Substitutions in a minibinder against ribosomal protein uL18c

A tyrosine on a strand of the target, large ribosomal subunit protein uL18c, faces the first helix of a 69-residue minibinder. Nearby, a binder loop and strand lie along the target's backbone. All structures and binding effects described here come from computation, not measurement.

Target sequence: MKRTNKIKGTLERPRLSVFRSNCHIYAQVIDDSSGMTIVSTSTLDKDVKSLLNNTSTCEASKIVGQVIAKKTLARNIKQVIFDRGKRVYHGRISALAEAARESGLEF

Starting binder: SDAERRRIFERMARDMFAAAGIPNPKIEYHYADGNATTIVTHDGRRYRFRVRFDADGNILDNDLRRLPN

Structure prediction before any mutation:
């Protein structure tokens, strides 16, 4: 799988990849050495959608960050490499990152 | 419904492949046993994107995986 330059995750410290579309936010924790997604969530996923009134807000980003962190920790993974892609930094991405850190992920 | 699952799946797939550096993937929707899948070839490498739905059409998980040769 082709990835953005200079960001490579391993099983021990996988890559937390975040992508925003017009209506939704997606997060994956990826072991780039095997090309496998370890855990994922998004504003389309049941466990996030049930907590939200609106899928395109900073609140939505915070919830995605909390959920992806909880799923990652449940797999006994605490350290990740944060990858927001090549997009300009956005407040929603910052809210996701802060929520993930507050929930226990290190990056 | 299947039409709604397909629309959601294709949107997610386009978003996920674009983030991975594969713009405009040729998405071929296949659905069986709660799982929607597509296989995309890019630069000689094969990738599978999968989304699992529950009976009510909610997304339970997804993954994007590079396939062996």
């Amino acid at each position: 799988m082709k990835r953005t330059n200079k960001i490579k995750g391993t099983l021990e410290r996988p890559r937390l990849s975040v992508f925003r579309s017009n209506c939704h936010i997606y997060a994956q924790v990826i072991d780039d050495s095997s090309g496998m997604t370890i855990v994922s969530t998004s504003t389309l996923d049941k466990d996030v959608k049930s907590l939200l009134n609106n899928t395109s807000t900073c609140e939505a980003s915070k919830i995605v960050g909390q959920v992806i962190a909880k799923k990652t920790l449940a797999r006994n993974i605490k350290q990740v490499i944060f990858d927001r892609g090549k997009r300009v930094y956005h407040g929603r991405i910052s809210a996701l990152a802060e929520a993930a850190r507050e929930s226990g992920l290190e990056f | 419904s299947d039409a709604e699952r397909r629309r959601i799946f294709e949107r997610m797939a386009r978003d996920m492949f674009a983030a991975a550096g594969i713009p405009n993937p040729k998405i071929e929707y296949h659905y069986a046993d709660g799982n929607a899948t597509t296989i995309v070839t890019h630069d000689g490498r094969r990738y599978r994107f999968r989304v699992r739905f529950d009976a009510d059409g909610n997304i339970l998980d997804n993954d994007l995986r590079r396939l062996p040769n």

Each round alters the running best, and its substitutions carry forward only if the variant ranks higher. Substituted residues always belong to the binder.

Do Ala19Asn, Ile59Val and Asn62Ser together affect binding? On the helix, Ala19 touches target Phe19. In the loop, Ile59 meets target Leu44 and Asp45 and shares a backbone hydrogen bond with target Lys46, while Asn62, on the fourth strand, hydrogen-bonds to target Ser40.

They seem to: predicted binding improves greatly, and all three carry forward. Asn19 still meets target Phe19, Val59 loses target Leu44, and Ser62 keeps only the backbone bond. Elsewhere, binder Arg11 reaches target His24, binder Asp63 gains a hydrogen bond to target Thr37, and binder Asp15 leaves target Phe19. The interface may settle better overall, but no single substitution can be credited.

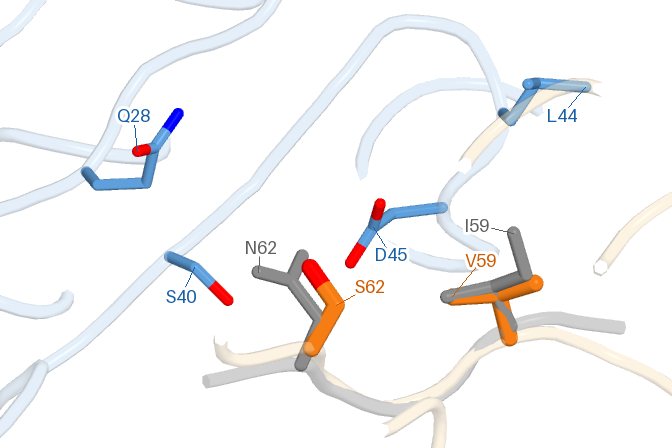
Ile59Val and Asn62Ser, with old side chains gray, new ones orange, and target Gln28, Ser40, Leu44 and Asp45 blue. Only one of the repeated predictions is pictured each time, with dashes for its possible hydrogen bonds; some don't hold up in repeat predictions, and the text doesn't count them.

Is Asp15Gly a gain, a loss or neutral? In the running best, this helix aspartate hydrogen-bonds to target Ser21 and Tyr26.

A large predicted loss. No reliable placement of the binder emerges. Glycine has no side chain to reach those hydroxyls and may also loosen the helix.

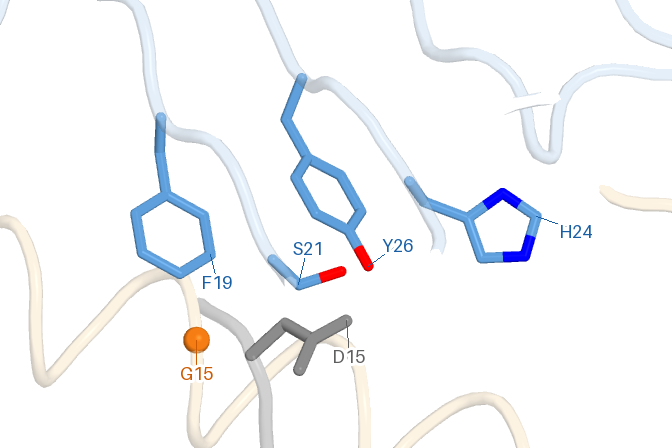
Asp15Gly with target Phe19, Ser21, His24 and Tyr26.

Is Asp15Asn, which puts an amide in place of the carboxylate facing target Ser21 and Tyr26, a neutral change?

No, it is predicted to be very detrimental, and the binder's position becomes uncertain. Asparagine is nearly the same size, which suggests that the hydroxyls prefer a charged hydrogen-bond acceptor.

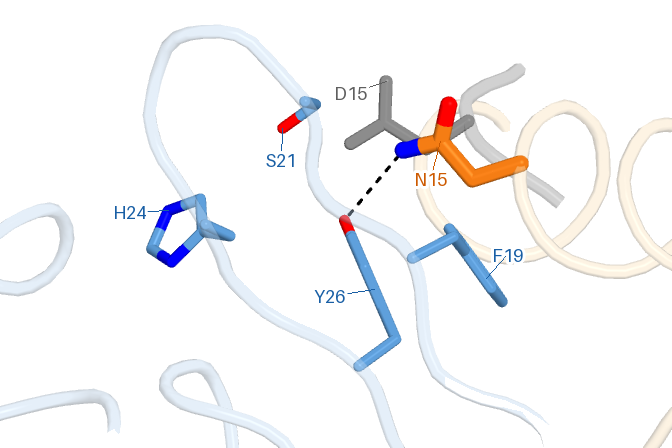
Asp15Asn with target Phe19, Ser21, His24 and Tyr26.

Would you keep or drop a variant with Arg11Gly, Asp15Glu and Asn19Leu? These helix positions meet target His24, the Ser21 and Tyr26 pair, and Phe19, respectively.

Drop it; predicted binding suffers badly. There is no dependable complex to inspect. Glutamate may be too long for the hydroxyls, though either companion substitution could be responsible.

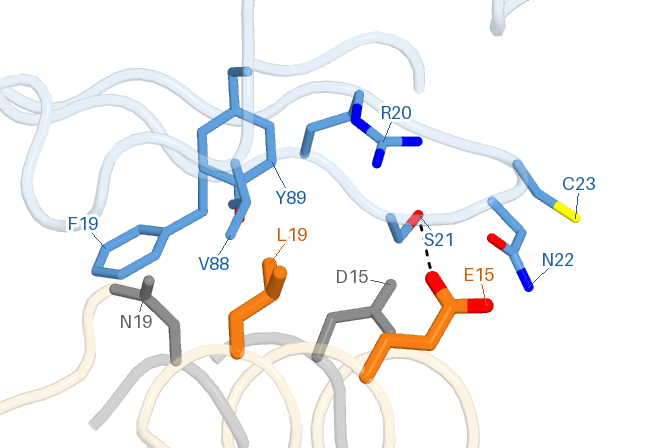
Asp15Glu and Asn19Leu near target Phe19, Arg20 and Ser21.

Do Arg11Glu, Asn19Leu and Asp63Pro change how the binder binds? Arg11 rests against target His24, Asn19 against target Phe19, and Asp63, on the fourth strand, hydrogen-bonds to target Thr37.

Apparently so: computed binding weakens sharply, with no convincing arrangement of the chains. A reversed charge and a proline within a strand are both plausible causes, but this round cannot separate the three changes.

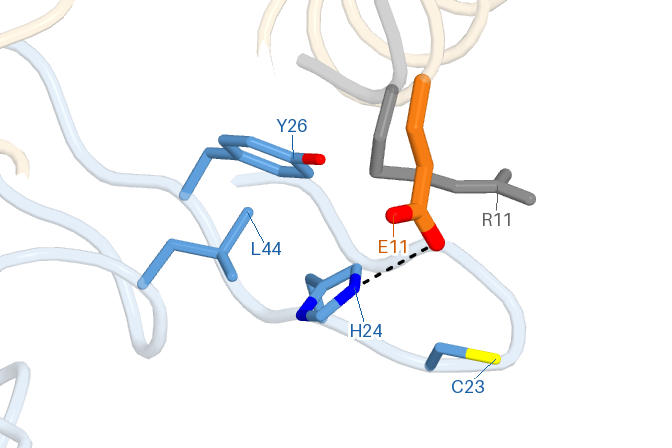
Arg11Glu with target Cys23, His24, Tyr26 and Leu44.

How would you label Val59Lys with Asp61Tyr and Asp63His: gain, loss or neutral? Val59 contacts target Asp45 and Lys46, strand residue Asp61 grazes target Ser40 and Asp45, and Asp63 bonds to target Thr37.

Loss, and the predicted drop is steep. The complex is too uncertain for contacts to explain it, though three larger side chains may crowd this stretch.

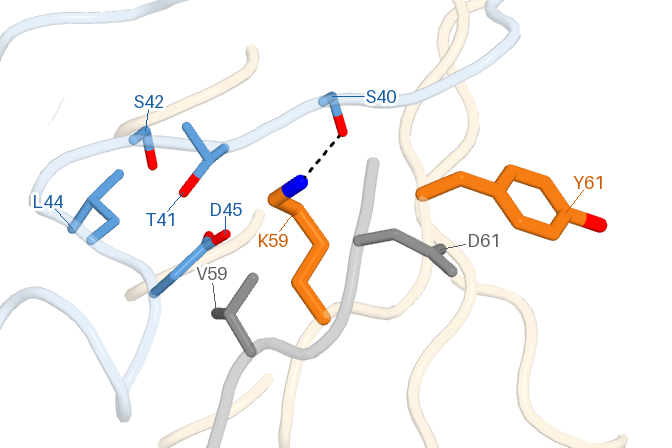
Val59Lys and Asp61Tyr near target Ser40, Ser42, Leu44 and Asp45.

Is Met16Phe neutral as far as binding goes? This helix methionine lies against target Phe19, Tyr26 and Gln28.

No, it is predicted to be beneficial, and it joins the running best. Phe16 touches the same residues, so the likely advantage is fit: a rigid ring may suit this largely aromatic patch better than a flexible chain.

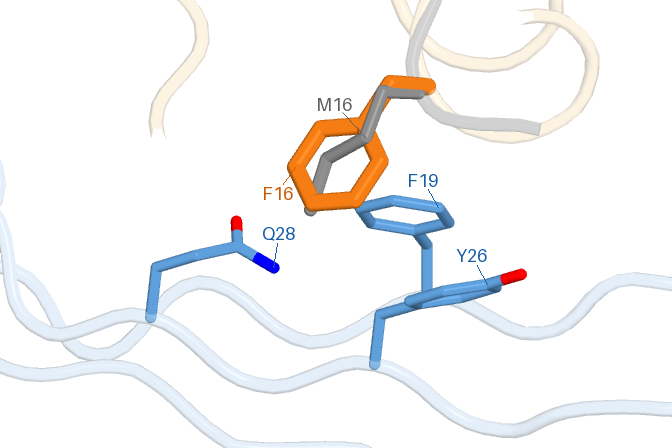
Met16Phe with target Phe19, Tyr26 and Gln28.

Should Asp63Pro be kept or dropped? The aspartate sits against target Thr37 and hydrogen-bonds to it.

Dropped; modelled binding is far worse. Proline still touches the threonine but loses the bond. With no polar side chain or backbone NH, it probably suits neither this partner nor the strand.

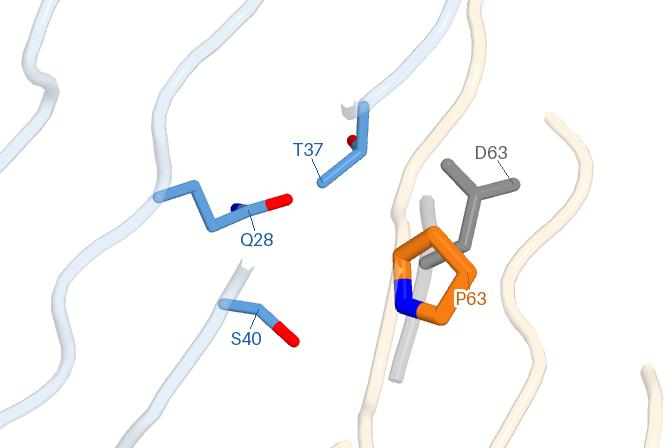
Asp63Pro with target Gln28, Thr37 and Ser40.

Does Asp63His, replacing the same hydrogen-bond partner of target Thr37, affect binding?

It seems to: predicted binding weakens, though less than with proline. Histidine also keeps the contact without the bond. That shared loss may explain both results, with proline adding backbone strain.

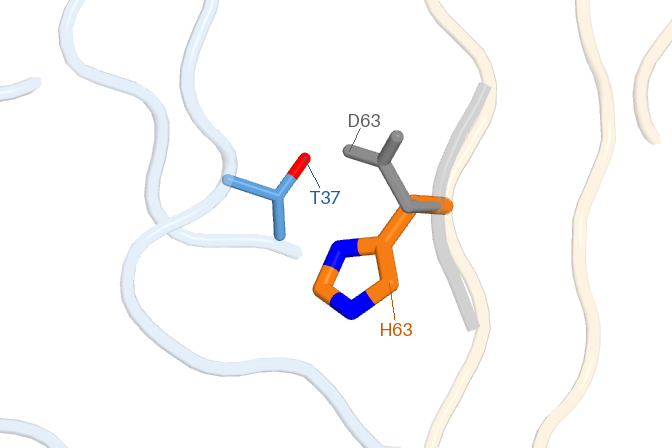
Asp63His with target Thr37.

Gain, loss or neutral: which describes Asp15Leu, at the position bonded to target Ser21 and Tyr26?

A large computed loss. Leucine touches both without hydrogen bonding, the binder shifts, and its Asp63 loses a bond to target Thr37. Filling the space appears insufficient, consistent with a need for aspartate's carboxylate.

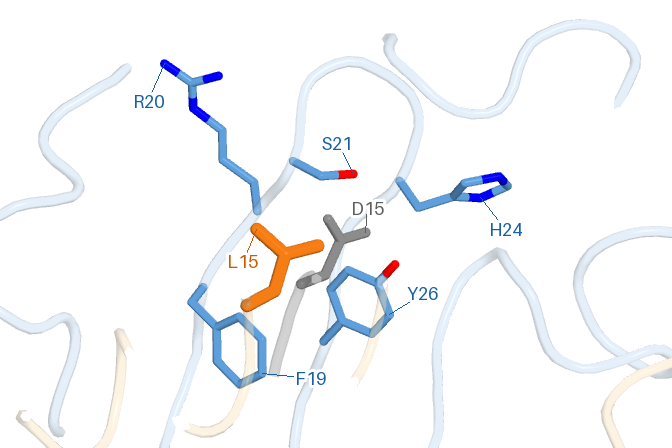
Asp15Leu near target Phe19, Ser21, His24 and Tyr26.

Are Asn19His, Leu60Met and Ser62Asn neutral in combination? Asn19 touches target Phe19, Leu60 on the fourth strand only brushes target Asp45, Lys46 and Lys71, and Ser62 makes a backbone hydrogen bond to target Ser40.

No, they improve predicted binding, and all three enter the running best. His19 stays against target Phe19, Met60 settles against target Lys46, and the restored Asn62 keeps the backbone bond. Methionine's reach or histidine's ring could help, but neither is tested alone.

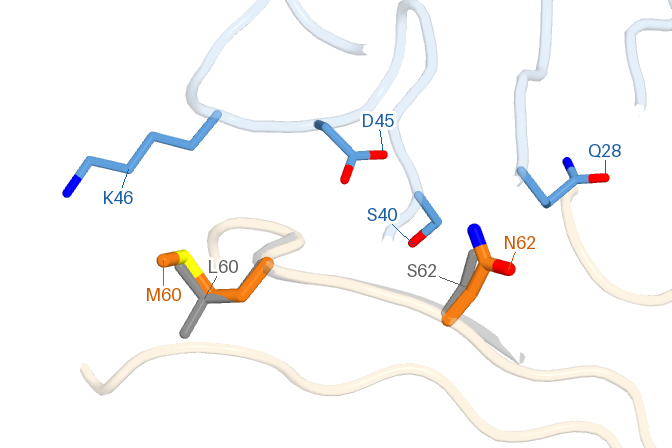
Leu60Met and Ser62Asn with target Gln28, Ser40, Asp45 and Lys46.

Would you keep or drop Arg11Tyr, which replaces the helix arginine lying against target His24?

Drop it; binding is expected to suffer greatly. The binder docks differently, with Tyr11 touching target Phe19 and hydrogen-bonding to target Ser17 and the backbone of target Val18. These new contacts apparently fail to make up for the original arrangement.

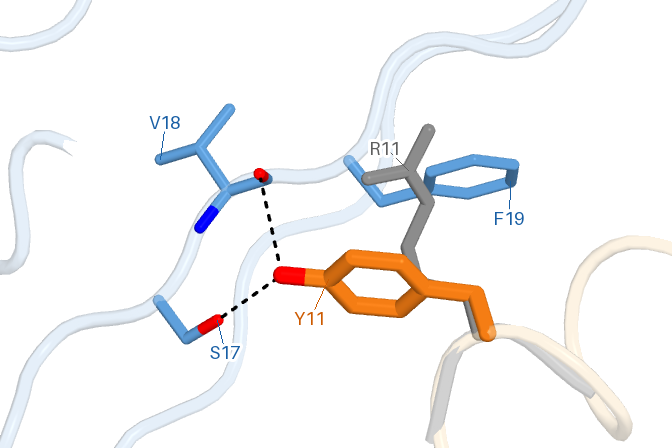
Arg11Tyr with target Ser17, Val18 and Phe19, the old binder overlaid on the new pose.

Is binding affected by Arg11Tyr together with Asp15Glu and Asp54Arg? Arg11 meets target His24, Asp15 bonds to target Ser21 and Tyr26, and loop residue Asp54 forms a salt bridge with target Lys46.

It appears so: predicted binding is much weaker, and the binder finds no reliable position. Arg11Tyr is damaging alone, so the others' share is unclear, although Arg54 would plausibly repel the lysine.

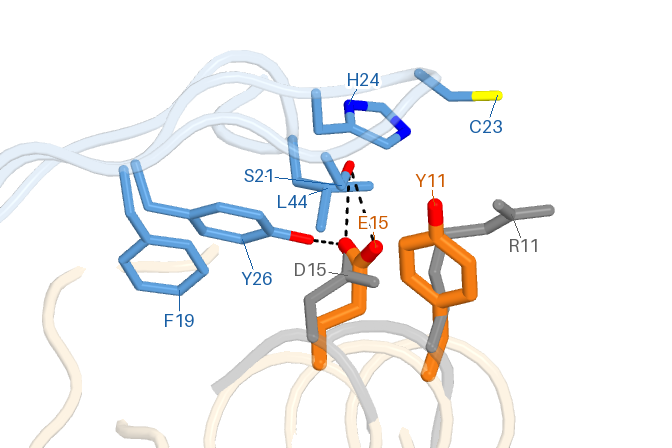
Asp15Glu and Arg11Tyr near target Ser21, His24 and Tyr26.

Does Arg45Trp count as a gain, a loss or neutral? This arginine, on the third strand, has no lasting contact with the target.

Neutral in the prediction, so the running best stands. Binder Tyr47 and Leu64 now touch target Met1, but tryptophan makes no consistent contact itself, probably because the position lies outside the interface.

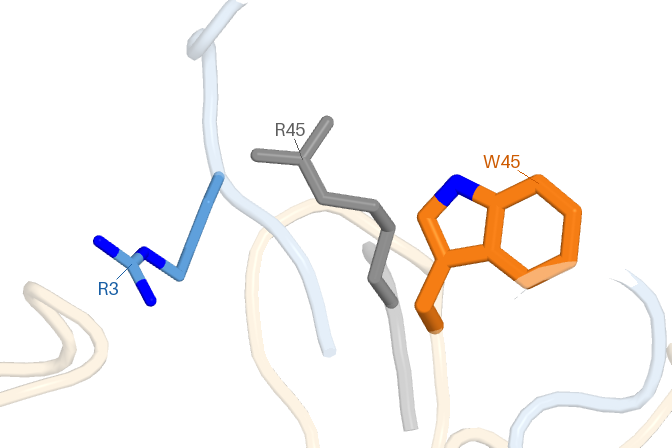
Arg45Trp with target Arg3.

Is the combination of His19Phe, Arg45Gln and Asp54Glu neutral? His19 lies against target Phe19, Arg45 has no regular partner, and Asp54 pairs with target Lys46.

No, it is computed to be strongly detrimental. The new phenylalanine still meets target Phe19 and Gln45 remains unengaged, but Glu54 loses the salt bridge and binder Val59 leaves target Asp45. The longer acid may fit the loop poorly, though its effect is not isolated.

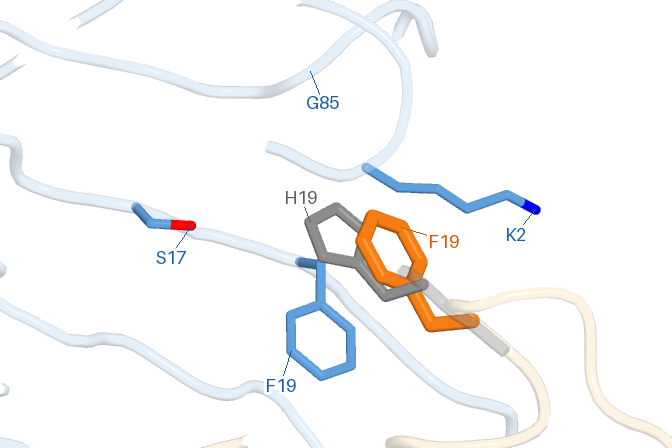
Binder His19Phe with target Lys2, Ser17, Phe19 and Gly85.

Are Arg11Lys, Asn62Gly and Leu64Phe worth keeping, or should they go? Arg11 contacts target His24, Asn62 has its backbone bond to target Ser40, and strand residue Leu64 skims target Gly35 and Thr37.

They should go; predicted binding falls a long way. Lys11 hardly reaches the histidine, Gly62 retains the backbone bond, and Phe64 only grazes target Gln28 and Thr37. Binder Arg65 also loses its hydrogen bond to the backbone of target Gly35. Weaker helix contact and a floppier strand could both contribute.

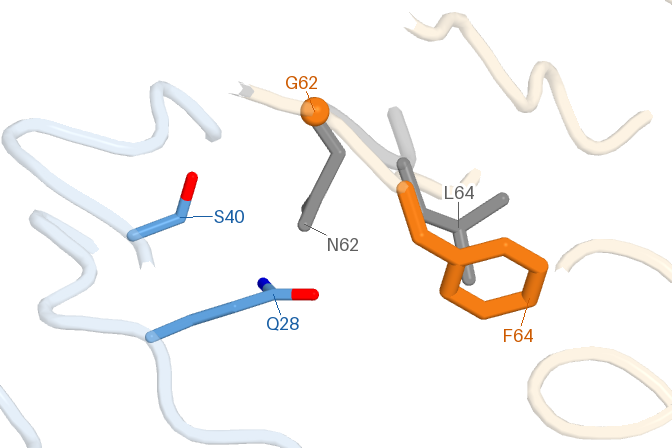
Asn62Gly and Leu64Phe with target Gln28 and Ser40.

Does Asp54Asn, at the loop position salt-bridged to target Lys46, make a difference to binding?

It seems to: modelled binding weakens greatly. Asn54 makes no stable contact, and the lysine also loses its backbone bond with binder Val59 and its contact with binder Met60. An added hydrogen bond from binder Asn62 to target Ser40 does not compensate. The charge probably anchors the whole loop.

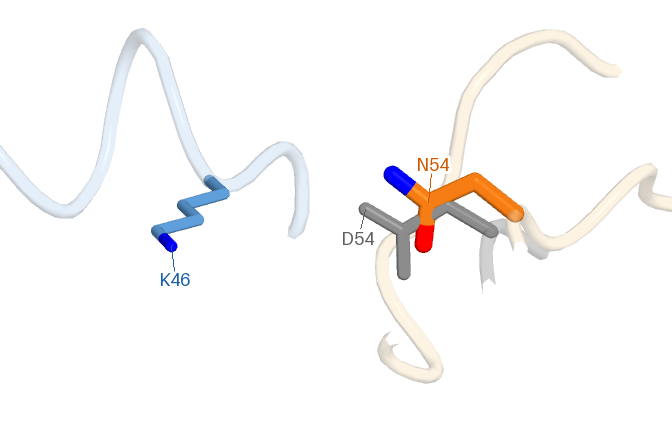
Asp54Asn with target Lys46.

The best design overall comes from round eleven and ranks far above the start in predicted binding. It carries Met16Phe, Ala19His, Ile59Val and Leu60Met, with position 62 back at asparagine.

Final binder: SDAERRRIFERMARDFFAHAGIPNPKIEYHYADGNATTIVTHDGRRYRFRVRFDADGNVMDNDLRRLPN

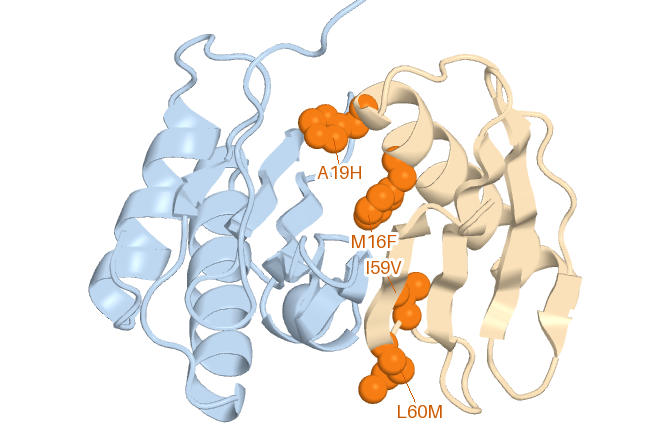
The final complex, with the target pale blue, the binder pale orange, and side chains that differ from the start as orange spheres.

What does this target want from a binder? On the helix, the predictions favor aspartate at 15 for the hydroxyls of target Ser21 and Tyr26, and phenylalanine at 16 against target Phe19, Tyr26 and Gln28. Around them, binder Arg11 meets target His24, Met12 covers target Tyr26 and Leu44, and His19 meets target Phe19.

Along the loop and strand, they favor aspartate at 54 for target Lys46 and at 63 for target Thr37, with backbone bonds from positions 59 and 62 to target Lys46 and Ser40. Binder His19, Val59 and Met60 have support only in combinations. The predictions argue against replacing any of the three aspartates, even with asparagine at 15 or 54, and against tyrosine at 11 or proline at 63.